Designing a nanobody against a Lactobacillaceae membrane nuclease

This site posed a problem of mixed chemistry. A binder had to accommodate hydrophobic helix residues, a polar loop with exposed backbone, and a strand edge carrying both an aromatic ring and positive charges. The target was a membrane nuclease from Lactobacillaceae, possibly a single domain of it, and the binder was a nanobody (VHH). All structures and binding effects were computed, and none was measured.

Target sequence: MPAKARKPLYWNPTAWHNKKIAGGWLYNRSHLIGYQLTGQNNNPKNLITGTRQLNDPGMLKYENQVASYIKSSSRHYIRYRVKPIFRGRELLARGVEMEAQSTGSNAVRFHVYIFNVQDGVKLNYSNGTSVVTGAAKKSASS

Starting nanobody: EVQLVESGGGLVQAGGSLRLSCVASGITLGDGMMAWYRQPPGNERDWVATIIKRILDYADSVKGRFTVSRDNAKNTLYLQMNSLEPEDTATYYCWDNENGIWGQGTLVTVSS

A model of the two together, with the target as the first chain:
């Protein structure tokens, strides 16, 4: 085959009601174990509907700590879990719980909750629909 | 041809230890996602542990007792099982997510 592009994501996680807002798309398919760590795009058990803000800067700060630790030595191991938190029967996660513990050390240790929110957008967590407010409509006014 | 072959199962007394091996052939193990599952007699297959690169996760029922590891030079995934309990009795399966294949399984029986 000719040079192979990375395959696009075909799975829509629950509550996938995307729209463009100021600065780009509201939602990403957020990997629970990030692509930079796995090289995987198309595992539906590893995907949720996450806002751009959840993904970056929210989760990215912590994902980078894990990635840097793993890359710094072939002897570095880490226990790491990312768990989406849904309230009741809602289809859009309220956030993700991220936990990490480096094996045999405290070089990386965190247990945090990252909210699935987007500045300037009111989210309906029952189904993923949304209402854009003033900040997300007016990119330059602030 | 692509295969995963588990070994190391057997009969062990409660409190004992076993080390399971999963040897890959026809593929080269890398940093991709691999996992251990187990199927207790008469039950569904349950997730036990996952390794992606050097990132580990465990089912709560085995955390602290079981350790997953991978030796790419030997093309082998391991599961070290310590402090075994009768409830750990199951057929243990190796899963390679990159290739979508299962091993044939190895039986672990923990007697009281």

Residues were numbered sequentially along each chain, without an antibody numbering scheme. The starting design bound mainly through CDR2 in the model, lying along the target's Ile78–Arg81 strand. Each step changed the best design so far, called the reference, and was compared with it.

Step 1 made the change K53A in CDR2, where the lysine had rested against the target's helix residue Ile70. Predicted affinity was about the same, and the reference stayed. The pose shifted and Ala53 made no lasting contact, suggesting that the lysine's packing had contributed little.

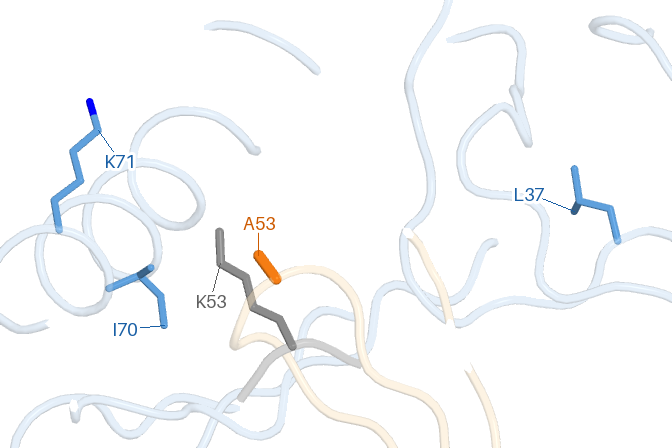
K53A near target Leu37, Ile70 and Lys71, with the old side chain in gray, the new one in orange and target residues in blue. Only one of the repeated predictions is pictured each time, with dashes for its possible hydrogen bonds; the discussion ignores those that don't recur across predictions.

Step 2 tested Y58R, also in CDR2. The backbone of Tyr58 had been hydrogen-bonded to the target's Arg81. The variant ranked lower and was dropped. It could not be placed reliably on the target, perhaps because it brought a positive charge toward a strand already bearing Arg79 and Arg81.

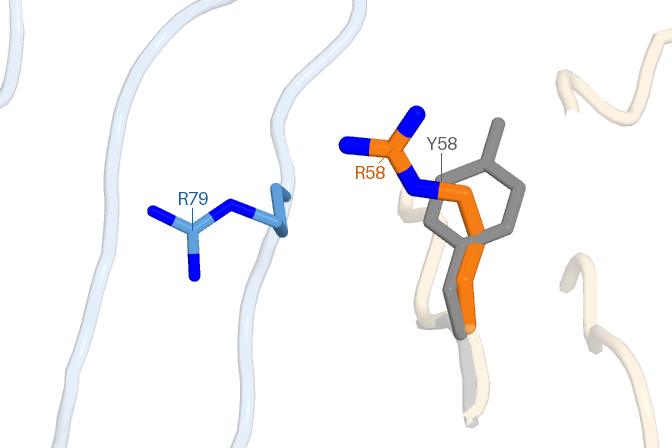
Y58R, overlaid on the earlier pose, with target Arg79.

In step 3, D57S replaced a CDR2 aspartate that had packed against the target's Arg81 and formed a salt bridge with it. The modelled interface improved, and this design became the reference. Ser57 hydrogen-bonded to the backbone of target Tyr80. The binder's Lys63 gained a salt bridge with target Glu99, while Tyr58 lost its bond to Arg81. A small hydroxyl may have suited this spot beside the strand backbone better than a carboxylate, which is costly to strip of water.

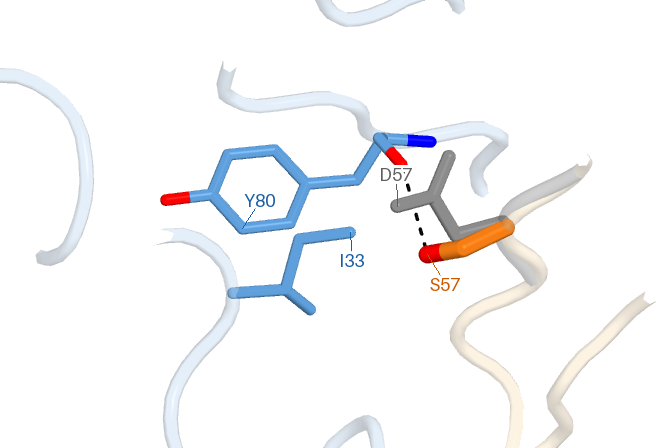
D57S with target Ile33 and Tyr80, the old binder overlaid on the new pose.

Step 4 introduced L56Y at a CDR2 position whose backbone paired with the target's Ile78 and Tyr80. The change was expected to hurt and was not kept. Tyr56 preserved the pairing, packed against Ile78 and Arg79, and hydrogen-bonded to target Thr103. The pose also moved, but the added contacts did not explain the lower rank.

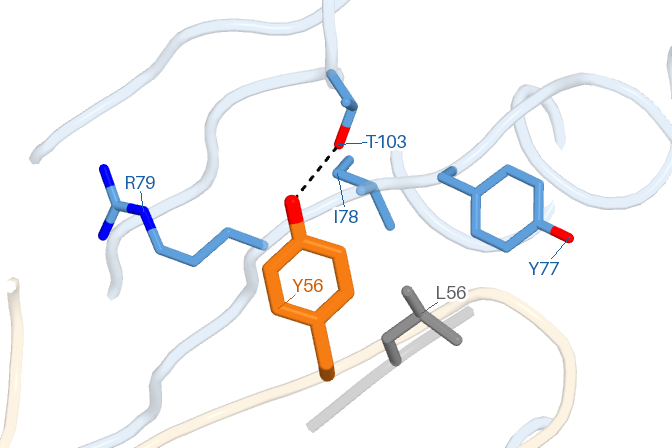
L56Y beside target Tyr77, Ile78, Arg79 and Thr103.

Step 5 turned to CDR3 with G100K, at a glycine that had no stable contact with the target. Predicted affinity was higher, and the change was carried forward. Lys100 made no stable contact either. The pose shifted, with the binder's Met33 taking up packing on target Leu37 as Ile55 gave it up. The benefit was probably indirect, through loop shape or overall charge.

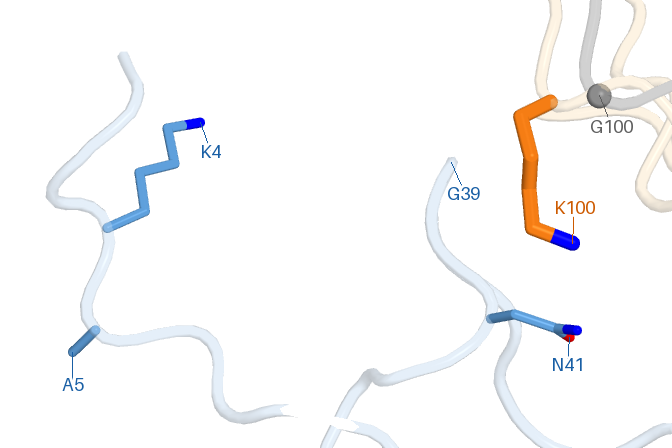
G100K with target Lys4, Ala5, Gly39 and Asn41.

Step 6 combined K53V, R54W and K100Y. Lys53 had touched target Ile70, and Lys100 had no persistent partner. Arg54, in CDR2, had hydrogen-bonded to the backbone of the target's Ile70, Ser73, Ser74 and His76, packed against Ile70, Ser74, His76 and Tyr77, and paired its own backbone with Ile78. The set was predicted to be severely damaging and was discarded. No dependable pose emerged. Losing the arginine's network was a plausible cause, although the three changes could not be separated.

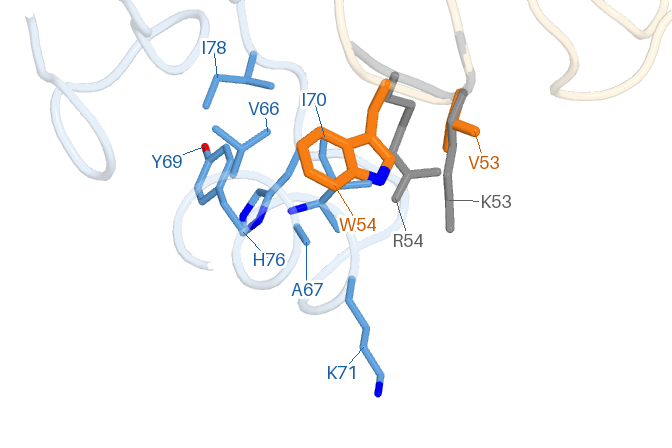
R54W and K53V, overlaid on the earlier pose, near target Val66, Ile70, His76 and Ile78.

Step 7 applied L56Y to the reference that now carried Lys100. Here Leu56 lay against the target's Tyr77 as well as pairing with Ile78 and Tyr80. The modelled interface deteriorated, so leucine stayed. Tyr56 kept the pairing and again reached Ile78, Arg79 and Thr103, but left Tyr77. The shifted pose also brought the binder's Lys63 close to target Arg81, and that repulsion may have offset the new contacts.

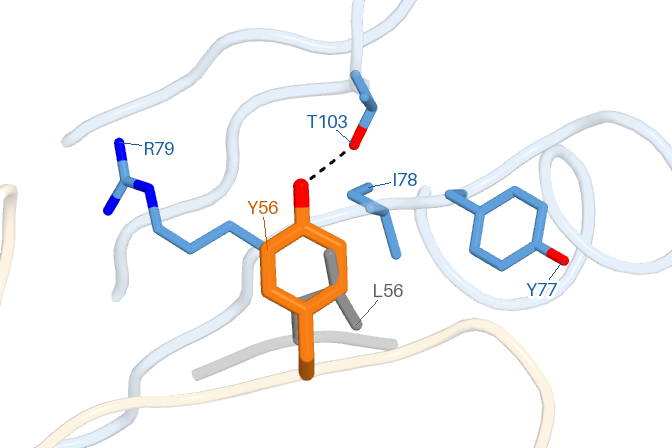
L56Y with Tyr77, Ile78, Arg79 and Thr103 of the target.

Step 8 joined R54K, L56F and W95L. Arg54 had held the target's helix end and adjoining loop, Leu56 had touched Tyr77 and paired with the strand, and Trp95 in CDR3 had made no regular contact. The variant ranked far lower and was set aside. Its binding pose was uncertain. Lysine keeps arginine's charge but cannot spread hydrogen bonds as widely, which may have mattered, though the other two changes could also have been responsible.

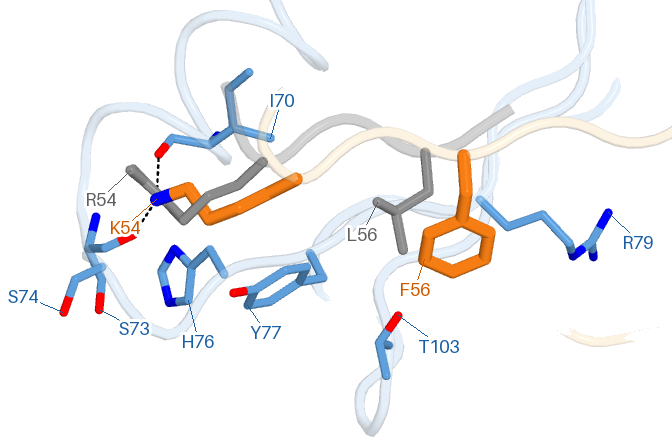
R54K and L56F among target Ile70, Ser73, Ser74, His76, Tyr77, Arg79 and Thr103.

Step 9 brought together M33Q, L56Y and Y58D. Met33 in CDR1 had packed on target Leu37, Leu56 had touched Tyr77 while pairing with the strand, and Tyr58 had come to lie against Arg79. The combination was predicted to be advantageous and became the reference. Gln33 only grazed target Gln36. Tyr56 kept the backbone pairing and packed on Ile78 and Arg79, while Asp58 both packed on Arg79 and formed a salt bridge with it. In the shifted pose, the binder's Ile51 and Ser69 met target Tyr77, and the backbone of the binder's Arg70 hydrogen-bonded to it. Tyrosine and aspartate may have cooperated around Arg79, but this step alone could not assign credit.

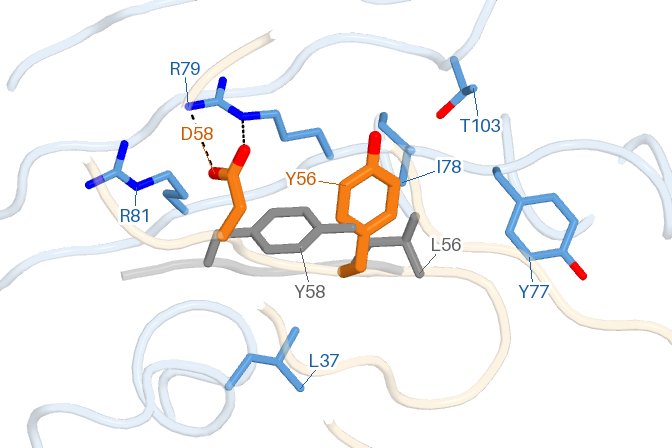
L56Y and Y58D with target Leu37, Tyr77, Ile78, Arg79, Arg81 and Thr103.

In step 10, Y56R replaced the ring that lay on the target's Ile78 and Arg79. Predicted affinity was lower, and the reference was unchanged. Arg56 retained the backbone pairing but packed on Tyr77 instead. The binder also lost the packing of Ile51 on Tyr77, Ile55 on Val66 and Asp58 on Arg79. A positive side chain was probably a poor neighbor for Arg79.

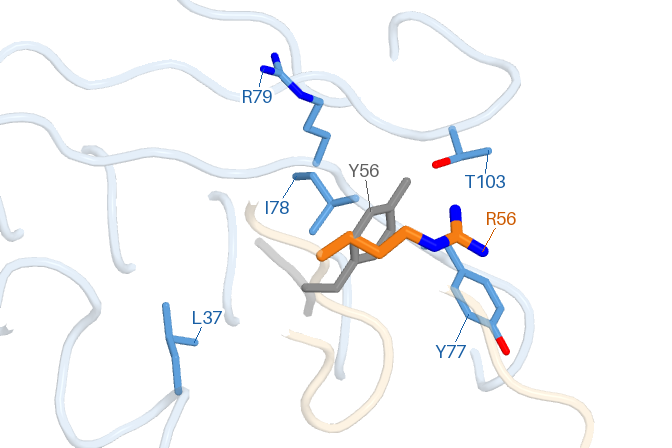
Y56R near target Leu37, Tyr77, Ile78, Arg79 and Thr103.

Step 11, Y56L, put the original leucine in place of that same ring on target Ile78 and Arg79. The reversion was expected to hurt, and tyrosine was retained. Leu56 kept only the backbone pairing. The binder's Ile51 and Ser69 came off Tyr77, and Asp58 stopped packing on Arg79. Tyrosine was thus favored alongside Gln33 and Asp58 despite ranking lower without them, suggesting that its value depended on the surrounding residues and the pose.

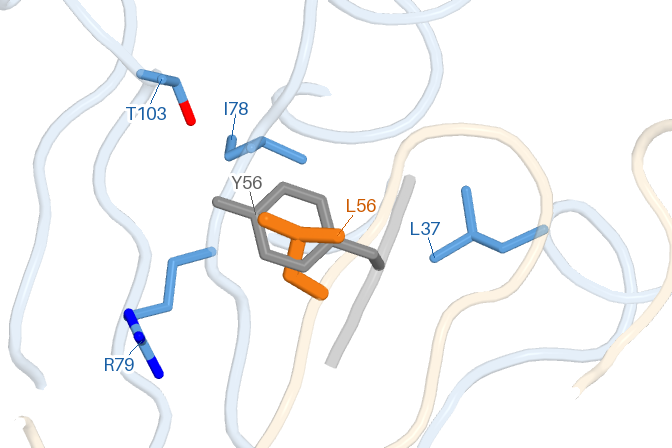
Y56L near target Leu37, Ile78, Arg79 and Thr103.

Step 12 made the single change R54P, at the arginine bonded to the target backbone at Ile70, Ser73, Ser74 and His76. The modelled interface deteriorated sharply, and the variant was dropped. Pro54 still touched Ile70 and Tyr77 and paired with Ile78, but the bonds to the helix end and loop were gone. The binder's Lys53 gained packing on Tyr77, while Ile55 left Val66. The remaining contacts apparently could not replace the arginine's hydrogen bonds.

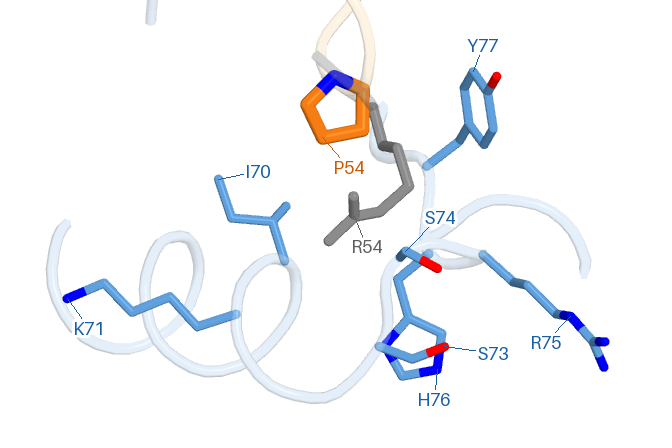
R54P beside target Ile70, Lys71 and the Ser73–Tyr77 loop.

Step 13 tried R54D, reversing the charge held against that same helix end and loop. This was predicted to be highly damaging, so arginine stayed. No reliable pose was found. The carbonyl oxygens exposed at a helix's C-terminal end favor donors and positive charge, and a short, negative aspartate would probably be repelled there.

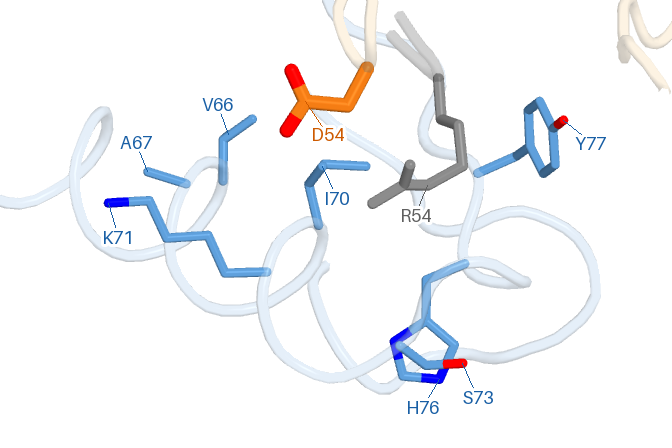
R54D, overlaid on the earlier pose, near target Ile70, Lys71, Ser73, His76 and Tyr77.

Step 14 introduced I55E in CDR2, where isoleucine nestled among the target's Val66, Ile70, Ile78 and Tyr80. Predicted affinity was far lower, and the change was not adopted. The variant had no well-defined placement. Burying a carboxylate in this hydrophobic patch between helix and strand would probably cost it water without supplying a countercharge.

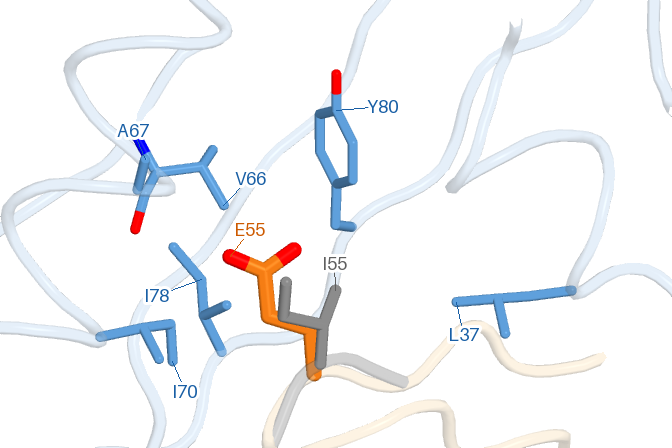
I55E, overlaid on the earlier pose, with target Leu37, Val66, Ile70, Ile78 and Tyr80.

In step 15, K53N changed a lysine that by now only brushed the target's Tyr77. It was predicted to be tolerated, with no clear gain, and the reference stood. Asn53 made slight contact with Ile70, and the binder's Ile55 lost its packing on Val66. As with alanine, the result suggested that this side chain mattered little.

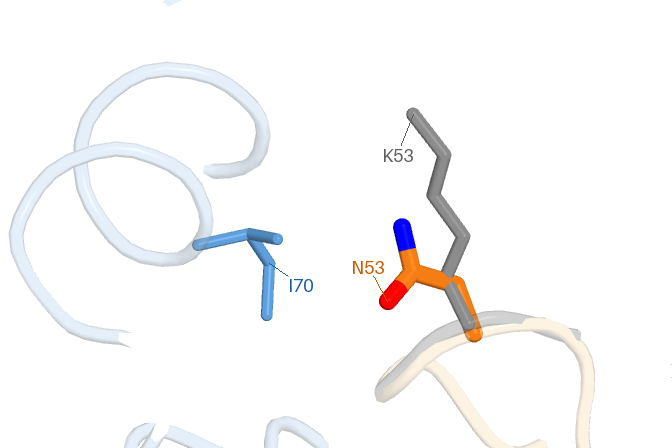
K53N next to target Ile70.

Step 16 tested I55S at the isoleucine packed against target Val66, Ile70, Ile78 and Tyr80. The variant ranked lower and was left behind. Ser55 only skimmed Ile70, Ile78 and Tyr80 and no longer reached Val66. Serine probably left the patch underfilled, a milder penalty than placing glutamate's charge in it.

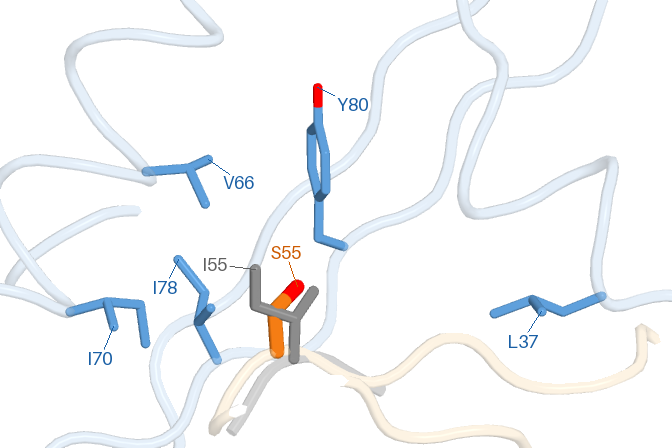
I55S among target Leu37, Val66, Ile70, Ile78 and Tyr80.

Step 17, D58E, lengthened the acid that packed on the target's Arg79 and formed a salt bridge with it. The modelled interface deteriorated, and aspartate was kept. Glu58 maintained both interactions, but the neighboring Ser57 lost its hydrogen bond to the backbone of target Tyr80. The extra methylene may have disturbed the fit along the strand.

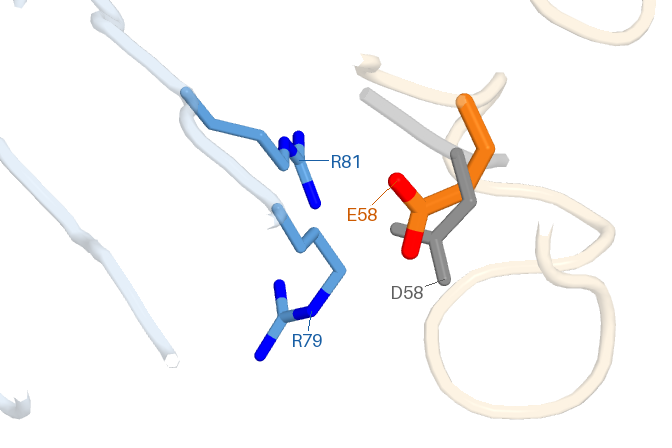
D58E with target Arg79 and Arg81.

The best design overall came from step 9 and carried M33Q, L56Y, D57S, Y58D and G100K. It ranked far higher than the starting nanobody, although its predicted interface was only moderately confident.

Final nanobody: EVQLVESGGGLVQAGGSLRLSCVASGITLGDGQMAWYRQPPGNERDWVATIIKRIYSDADSVKGRFTVSRDNAKNTLYLQMNSLEPEDTATYYCWDNENKIWGQGTLVTVSS

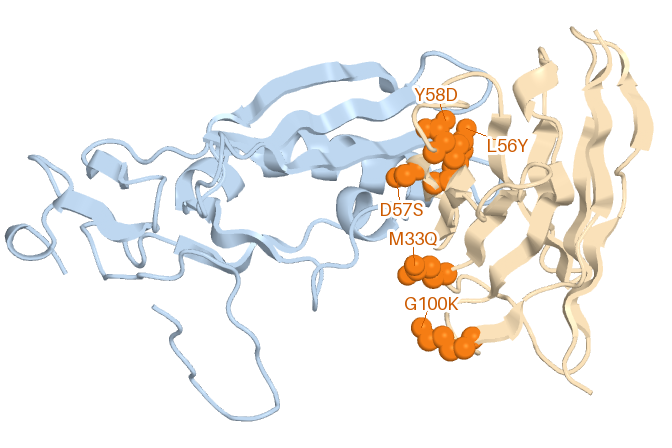
The final complex, with the target in pale blue, the binder in pale orange and side chains that differ from the start as orange spheres.

Taken together, the predictions favored a binder whose CDR2 backbone paired with the target's Ile78 and Tyr80. Binder position 54 called for arginine to bond with the backbone at the helix end and loop, and position 55 for a hydrophobic side chain such as isoleucine to fill the patch of Val66, Ile70, Ile78 and Tyr80. Serine was preferred to aspartate at 57, where it finally bonded to the backbone of target Gly34 and Tyr80. Tyrosine at 56 was favored only in the design that also had Gln33 and Asp58, with the ring and the short acid both meeting target Arg79.

Around this core, the binder's Asp60 formed a salt bridge with target Arg81, Trp47, Thr50 and Ile52 covered the target's Leu37–Gly39 stretch, and Ile51, Ser69 and Arg70 met Tyr77, though none of these was varied. Position 53 accepted alanine or asparagine, and lysine at 100 was favored over glycine without a lasting contact. The predictions argued against replacing Arg54, putting a charged or small polar residue at 55, placing arginine at 56 or 58 beside the target's own arginines, and lengthening the acid at 58.